Q: The target is NAD(P)H-hydrate epimerase from Lactobacillales, and the binder is a 94-residue minibinder.

Target sequence: MKTLTAEEMYHYEEKIMNDKGVPSNVLMECAARAIAAQMKQTITKKDQIVIVAGGGNNGGDGIAVGRILHNEGFQVEILVVGNPDHYSEQNRLQQKIAKGYGASIKTDLDGIDFTTATVIVDALFGIGLNRPVEGKPLKAIEKMNAAKQARVYAIDAPSGISSVEGKALGTCIIADETITFGFYKHGMEKDELQDYFGHITVDDIGFFYEE

Starting design: DDDDELYEFAKEFLLEEYDELKDLYDKYDEMDEDDLYDFFMFGDPFNIYKIAKSALEVAKERGFDVSLSDMFKLAIKFFNDLYDFLLDEIKKKK

Predicted complex (target, then binder):
Amino acid sequence: MKTLTAEEMYHYEEKIMNDKGVPSNVLMECAARAIAAQMKQTITKKDQIVIVAGGGNNGGDGIAVGRILHNEGFQVEILVVGNPDHYSEQNRLQQKIAKGYGASIKTDLDGIDFTTATVIVDALFGIGLNRPVEGKPLKAIEKMNAAKQARVYAIDAPSGISSVEGKALGTCIIADETITFGFYKHGMEKDELQDYFGHITVDDIGFFYEE
Amino acid sequence: DDDDELYEFAKEFLLEEYDELKDLYDKYDEMDEDDLYDFFMFGDPFNIYKIAKSALEVAKERGFDVSLSDMFKLAIKFFNDLYDFLLDEIKKKK
Repeated sequence: MKTLTAEEMYHYEEKIMNDKGVPSNVLMECAARAIAAQMKQTITKKDQIVIVAGGGNNGGDGIAVGRILHNEGFQVEILVVGNPDHYSEQNRLQQKIAKGYGASIKTDLDGIDFTTATVIVDALFGIGLNRPVEGKPLKAIEKMNAAKQARVYAIDAPSGISSVEGKALGTCIIADETITFGFYKHGMEKDELQDYFGHITVDDIGFFYEE
Repeated sequence: DDDDELYEFAKEFLLEEYDELKDLYDKYDEMDEDDLYDFFMFGDPFNIYKIAKSALEVAKERGFDVSLSDMFKLAIKFFNDLYDFLLDEIKKKK
């Protein structure tokens, strides 16, 4: 299985968008649908699903997942961590779409009861993390990790793992399953990090093919 | 020293090409620590990649022997150094 660093994955994404003409929002929708499909192997309508989204594109993936599951009748709460002034364009788009369908979006970490969650989706940070997580996002990681009753899915990479350096940068999400796209990411090949990733699913989402 | 010169080169490219950073220098006085953190942590690392790729092309034309991975890591290093510098500046005003 080929393993990519964060920058190698960005190079591949750039080729897909520029050379093949795939819009960024198409990639995000297909990624979110792949994540939802994988989750539905085990989740049911009785689950209490909490999605913890950052303000960037990894969070956009998570918000899209939340909207998809909400529209299919699952019980979903979406928490967005970050300052609205700094949300990425795709993140703003996904929030607008999810709100349009009546999905629950909250911004107050203390307004989420993690002790009742049966499923948690980590969408705080993806493969581009380049320094230890601090502040409110760190508190969110701590609350997710403390929710021992919940099955935890990480989108792309557990928040706290650097796919640039292939190592943990302080406190990291401990995932039961990591769903990543196209390729394994730097760090997933390392025995000492396996407990963070859990079971790793790699989905090509119809776009990530080797040439 | 080639590493110092490459770092300054990455810095120059980021400051010139990353529009949000240009605005930041003018506006960080109005930000608190949480705002600064959010700007730097939830920014789009794909933009840093694109700028590093452009900087790499020019660095090679100038005779530097540098990889994309090396240039990207230097760009990240500057990005993180800038965060640390601005955080200190904001704390000094308290």

How does the design sit on the target?

A: Every structure and binding outcome here comes from prediction, with nothing measured. The binder uses three helices. In helix 3, F42 lies against target G54, G55, G82, F125 and P137. In helix 4, P45, F46, Y49 and K53 face the target helix carrying Y10 and E14. Helix 5 runs from target E7 past V164 to N130 and R131, the last forming a salt bridge with binder D84.

Q: The first round is F79->L, at a helix 5 position with no steady target contact. If built, would this variant bind better than its parent, the starting design?

A: Most likely, yes, by the prediction, and it becomes the parent. L79 also stays off the target, although binder L68 now rests against target E7. The smaller side chain may adjust the binder's own packing, but the contacts give no clear explanation.

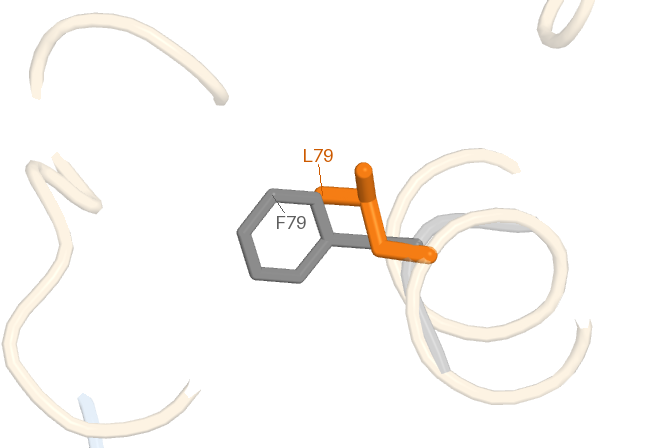
F79->L has no target residue near enough to draw; close-ups show the old side chain in gray, the new one in orange and target residues in blue. In every panel, a dashed line is a polar contact in that particular model; the discussion ignores those that don't recur across predictions.

Q: Binder L68 touches target E7. My claim is that L68->I makes a better binder. Agree or disagree?

A: Disagree; predicted binding is about equal, so the parent stays. I68 loses that contact. Elsewhere, binder F46 reaches target E13 and binder Y49 reaches target E7, but Y49 gives up its hydrogen bond to target E14 and binder F72 leaves target V164. These changes may cancel.

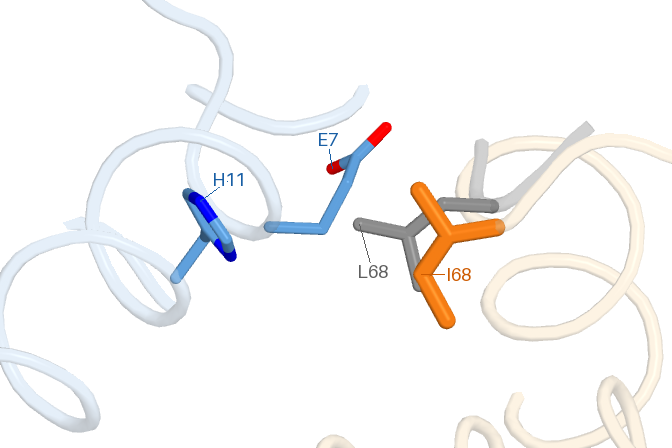
L68->I is shown with target E7 and H11.

Q: Binder K50 only grazes target E14. Can I order K50->L without worrying about losing binding?

A: Yes, binding is expected to hold steady, and the parent is unchanged. Leucine settles against target E14, as does binder K53. The extra nonpolar contact may only make up for removing a positive charge near a glutamate.

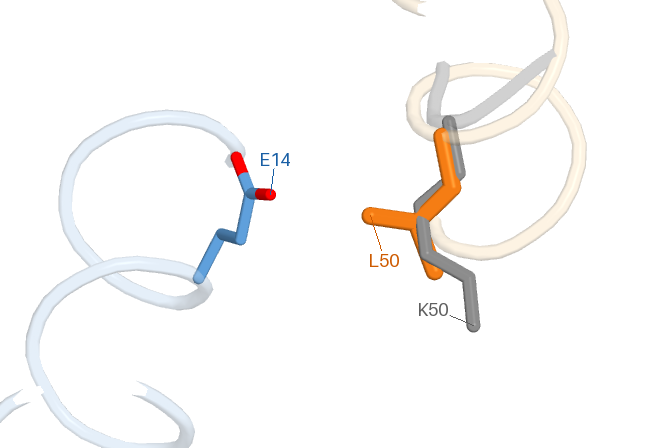
K50->L is shown beside target E14.

Q: Is D32->S/P45->M/K50->L/L68->I harmful or helpful? Binder D32 is in a loop off the interface, P45 touches target Y10 and G128, and K50 and L68 sit as before.

A: Helpful, the prediction suggests, and all four replacements enter the parent. M45 keeps proline's partners, L50 lies against target E14, and S32 and I68 make no lasting contact. Flexible, nonpolar methionine may fit the target's Y10 ring better. The replacements at 50 and 68 are each neutral alone, but S32 or the combination could matter as much as M45.

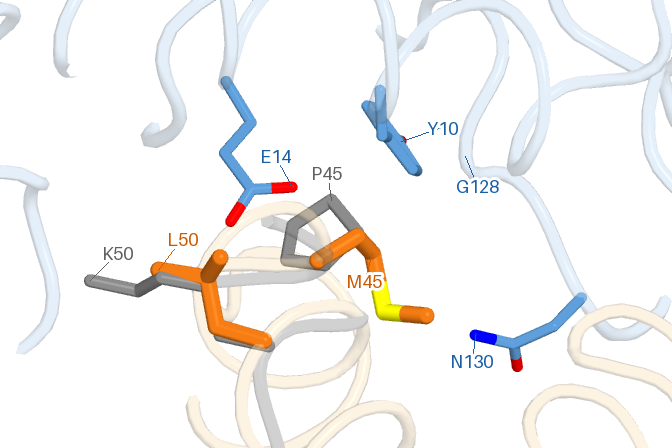
P45->M/K50->L is shown with target Y10, E14, G128 and N130.

Q: Take D35->Q/F42->A/F46->E/F72->R. Binder D35 hydrogen-bonds to target N83 and H86, and F42 covers target G54, G55, F125 and P137. Binder F46 meets target Y10, E13, E14 and M17, and F72 meets target E7 and Y10. Would this variant beat the parent?

A: Probably not; it is predicted to fall far short and is dropped. No reliable bound arrangement emerges, so there are no new contacts to describe. Exchanging three aromatic rings for a methyl group and two charges plausibly removes much of the nonpolar interface, though no single replacement can be blamed.

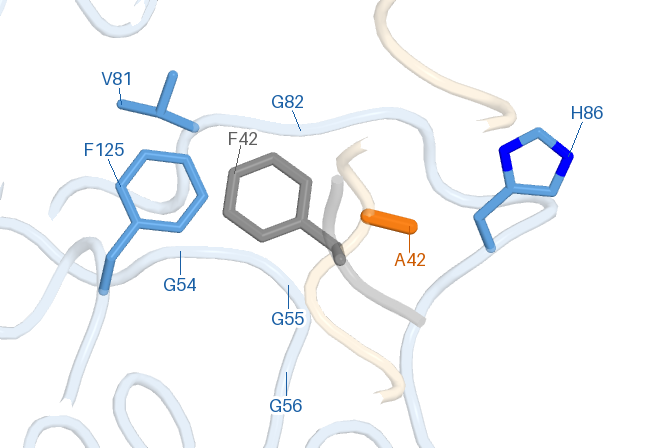
F42->A is shown with target residues including G54, G55, G82 and F125.

Q: In D38->E/S69->E/N80->D/K92->R, binder D38 starts out hydrogen-bonded to the target's N83 backbone, S69 to target E7, and N80 to target R131, while K92 is off the interface. I claim the variant binds better. Do you agree?

A: I disagree; modelled binding is worse, and the parent stands. E38 keeps the backbone bond, and D80 makes a salt bridge with target R131 and a hydrogen bond to target N130. However, E69 puts a negative charge close to target E7. That repulsion may outweigh the gains, although this round doesn't isolate it.

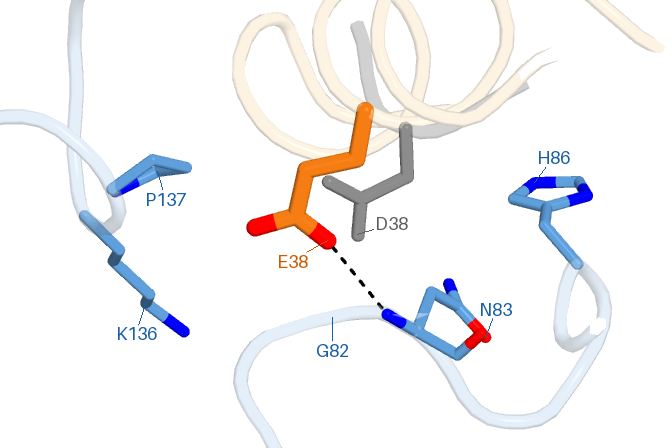
D38->E is shown with target G82, N83, H86, K136 and P137.

Q: Binder F85, in helix 5, has no steady partner on the target. Is F85->E safe to order?

A: Yes, predicted binding holds level, though the replacement isn't carried forward. E85 has no target partner either, which probably explains why so large a chemical change matters so little.

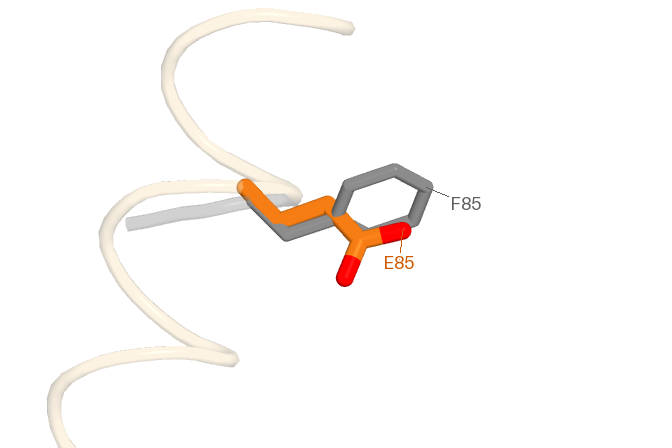
F85->E is shown with no target residue in drawing range.

Q: Does Y37->F/D38->P/K53->L/S69->I hurt or help? Binder Y37 bonds to the target's E134 backbone and touches its P137, while D38 meets target G82 and N83. Binder K53 forms a salt bridge with target E14, and S69 bonds to target E7.

A: Neither, going by the prediction, so the parent remains. The binder shifts position. F37 contacts target F125 and R131 through E134, P38 meets target G82, N83 and P137, L53 rests on target E14, and I69 disengages. Binder Y18 and E20 also reach target H86. The new contacts seem to offset the lost polar bonds.

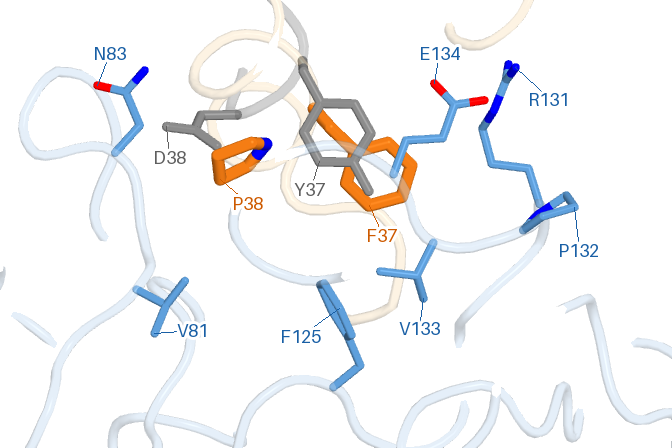
Y37->F/D38->P is shown with target residues including N83, F125, R131 and E134.

Q: Consider L50->V/K53->E/K73->M/Y83->L. Binder L50 and K53 contact target E14, K73 touches target V164, and Y83 lies against target R131. If made, would it outdo the parent?

A: Probably not; they are predicted to be even, and the parent is kept. V50 and M73 only skim the target, L83 still meets target R131, and E53 sits near the like-charged target E14. Binder F42 and F72 regain target G82 and V164 respectively, which may compensate. As in the previous round, the salt bridge at 53 looks dispensable.

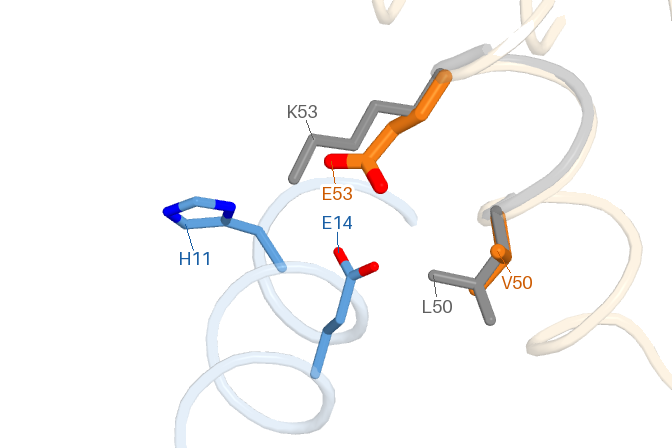
L50->V/K53->E is shown with target H11 and E14.

Q: F42->V/M45->A/L50->Y/K53->A changes the binder's ring over target G54, G55, F125 and P137, its methionine on target Y10 and G128, and two residues touching target E14. Suppose I call it a better binder. Agree or disagree?

A: Disagree; computed binding is far worse, and it is set aside. V42 touches only target G55 and H86, and A45 only target Y10. Y50 keeps target E14, while A53 loses it. Since position 53 tolerates other replacements, shrinking 42 and 45 is the likelier cause, though the effects can't be separated.

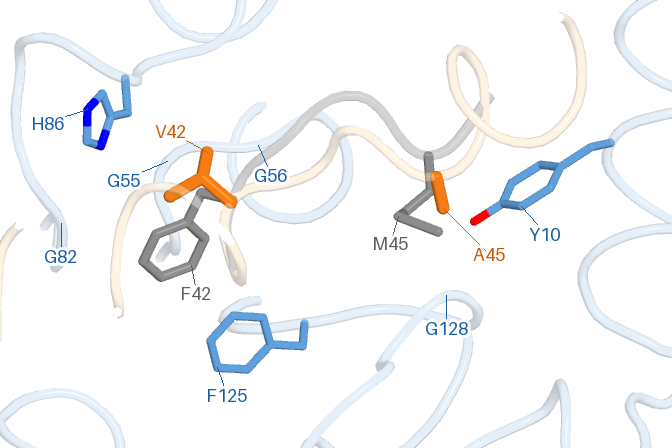
F42->V/M45->A is shown with target residues including Y10, G55, H86, F125 and G128.

Q: Binder D4 is in helix 1, off the interface. Can I order D4->E without risking binding?

A: Yes, binding is predicted to stay about the same, and the parent carries on. E4 keeps the charge and likewise has no target partner, so little change is unsurprising. Binder D35 loses its backbone bond to target H86 at no evident cost.

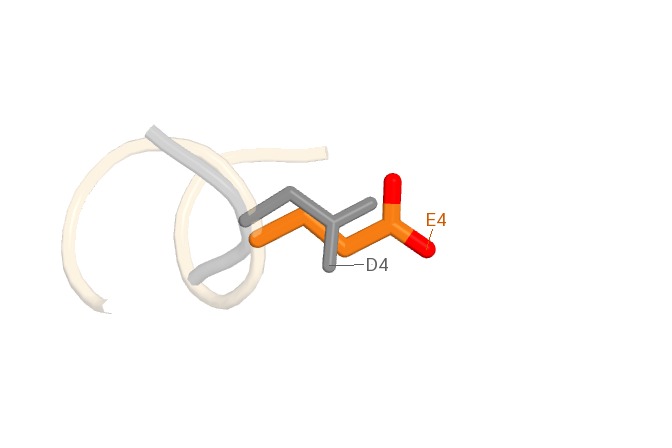
D4->E is shown with no target residue close enough to include.

Q: Is F39->S/M45->E/S69->K/N80->T helpful or harmful? Binder F39 touches target H86 and M45 touches target Y10 and G128, while S69 and N80 bond to target E7 and R131 respectively.

A: Very harmful, according to the prediction, so the parent stays. S39 and E45 keep the same neighbours, but K69 and T80 lose their hydrogen bonds, and binder K73 and I76 come off target V164. Burying a charge at 45 may be costly, as may loosening helix 5.

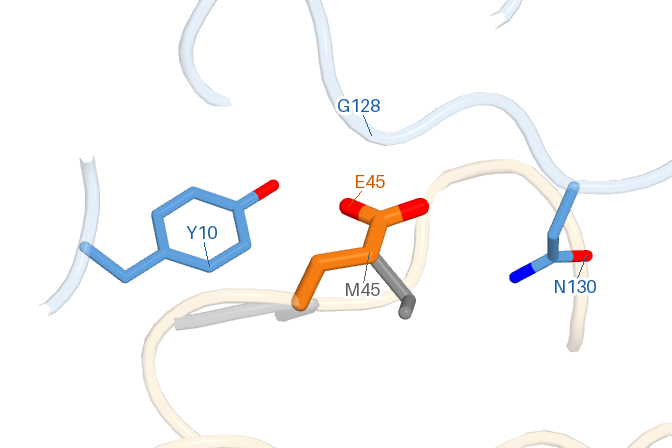
M45->E is shown with target Y10, G128 and N130.

Q: Binder Y49 spans target E7, Y10, H11 and E14. Assuming Y49->V were built, would it beat the parent?

A: Probably not; its modelled binding falls far below, and it isn't kept. Of those four partners, V49 retains only Y10, and binder M45 and K73 lose target G128 and V164 respectively. This lone replacement ties the loss to position 49. Short, branched valine presumably can't cover the target helix as the ring does.

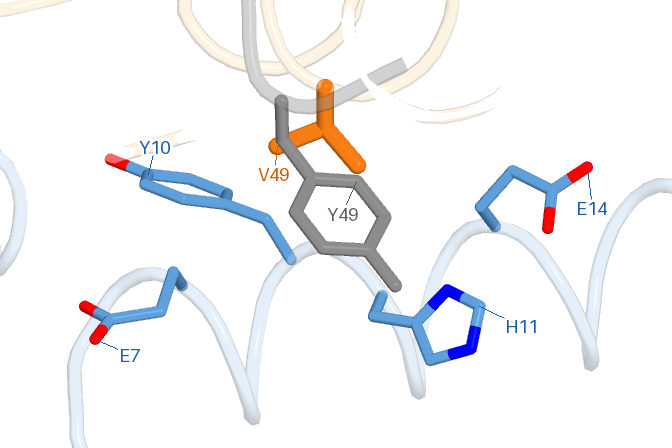
Y49->V is shown with target E7, Y10, H11 and E14.

Q: F39->A/F42->N/S69->K/I76->E revisits the binder residues on target H86, the G54 and F125 patch, and E7. It also changes I76, which touches target N130 and V164. I say it binds better. Agree?

A: No; it is predicted to bind worse, and the parent is retained. A39 adds a backbone bond to target H86 and K69 still touches target E7, but N42 reaches only target G55, and E76 hardly meets its old partners. Lost nonpolar coverage at 42 and 76 is a plausible cause.

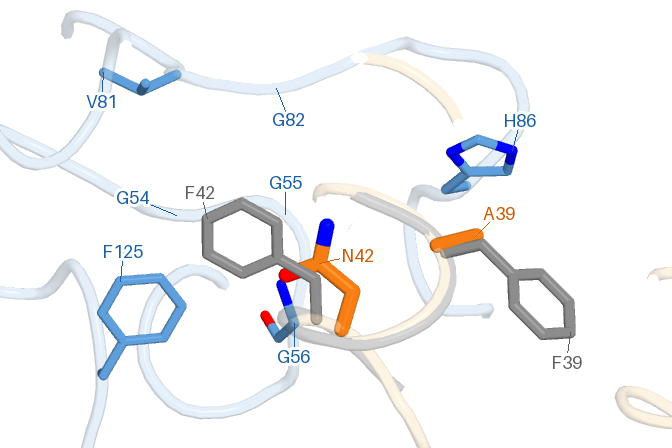
F39->A/F42->N is shown with target residues including G54, G55, H86 and F125.

Q: Binder D38 lies against target G82 and N83 and bonds to the latter's backbone. Could I order D38->N and keep binding?

A: Yes, expected binding is about unchanged, and the parent stays. N38 loses the hydrogen bond but keeps both neighbours, suggesting that a similar shape is enough here.

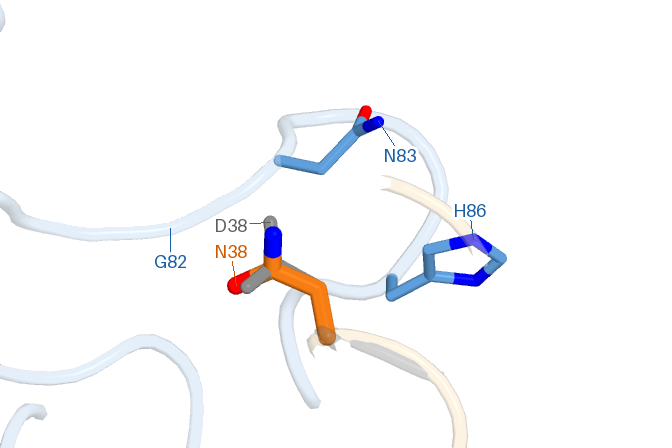
D38->N is shown with target G82, N83 and H86.

Q: Which design comes out best, and what does this target want?

A: The best is the parent from round four, carrying D32->S/P45->M/K50->L/L68->I/F79->L. It is predicted to bind better than the start, with a confidently modelled interface.

Final design: DDDDELYEFAKEFLLEEYDELKDLYDKYDEMSEDDLYDFFMFGDMFNIYLIAKSALEVAKERGFDVSISDMFKLAIKFLNDLYDFLLDEIKKKK

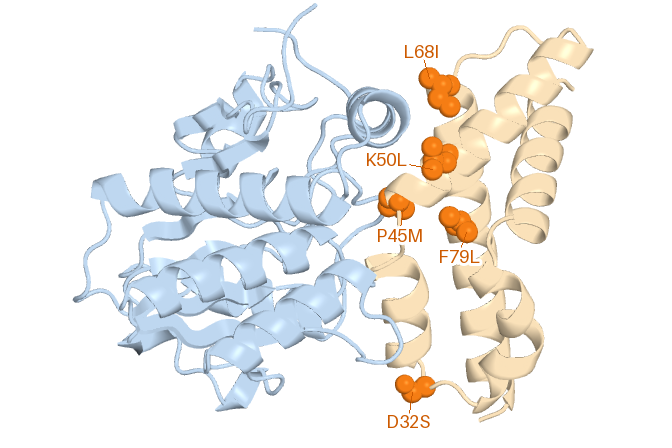
The final complex shows the target in pale blue, the binder in pale orange, and side chains that differ from the start as orange spheres.

The predictions favor large aromatic and nonpolar side chains at the centre of the interface. The clearest case is binder Y49, across target E7, Y10, H11 and E14. Grouped replacements suggest keeping F42 over the target's glycine loop and F125, M45, F46 and F72 around target Y10, and I76 against target N130 and V164.

The polar contacts of binder D38 and K53 look more negotiable, and extra polar bonds don't guarantee a gain. The predictions favor avoiding a small side chain at 49 and, less certainly, small or polar ones at 42, charges at the central nonpolar positions, and an acid at 69 beside target E7.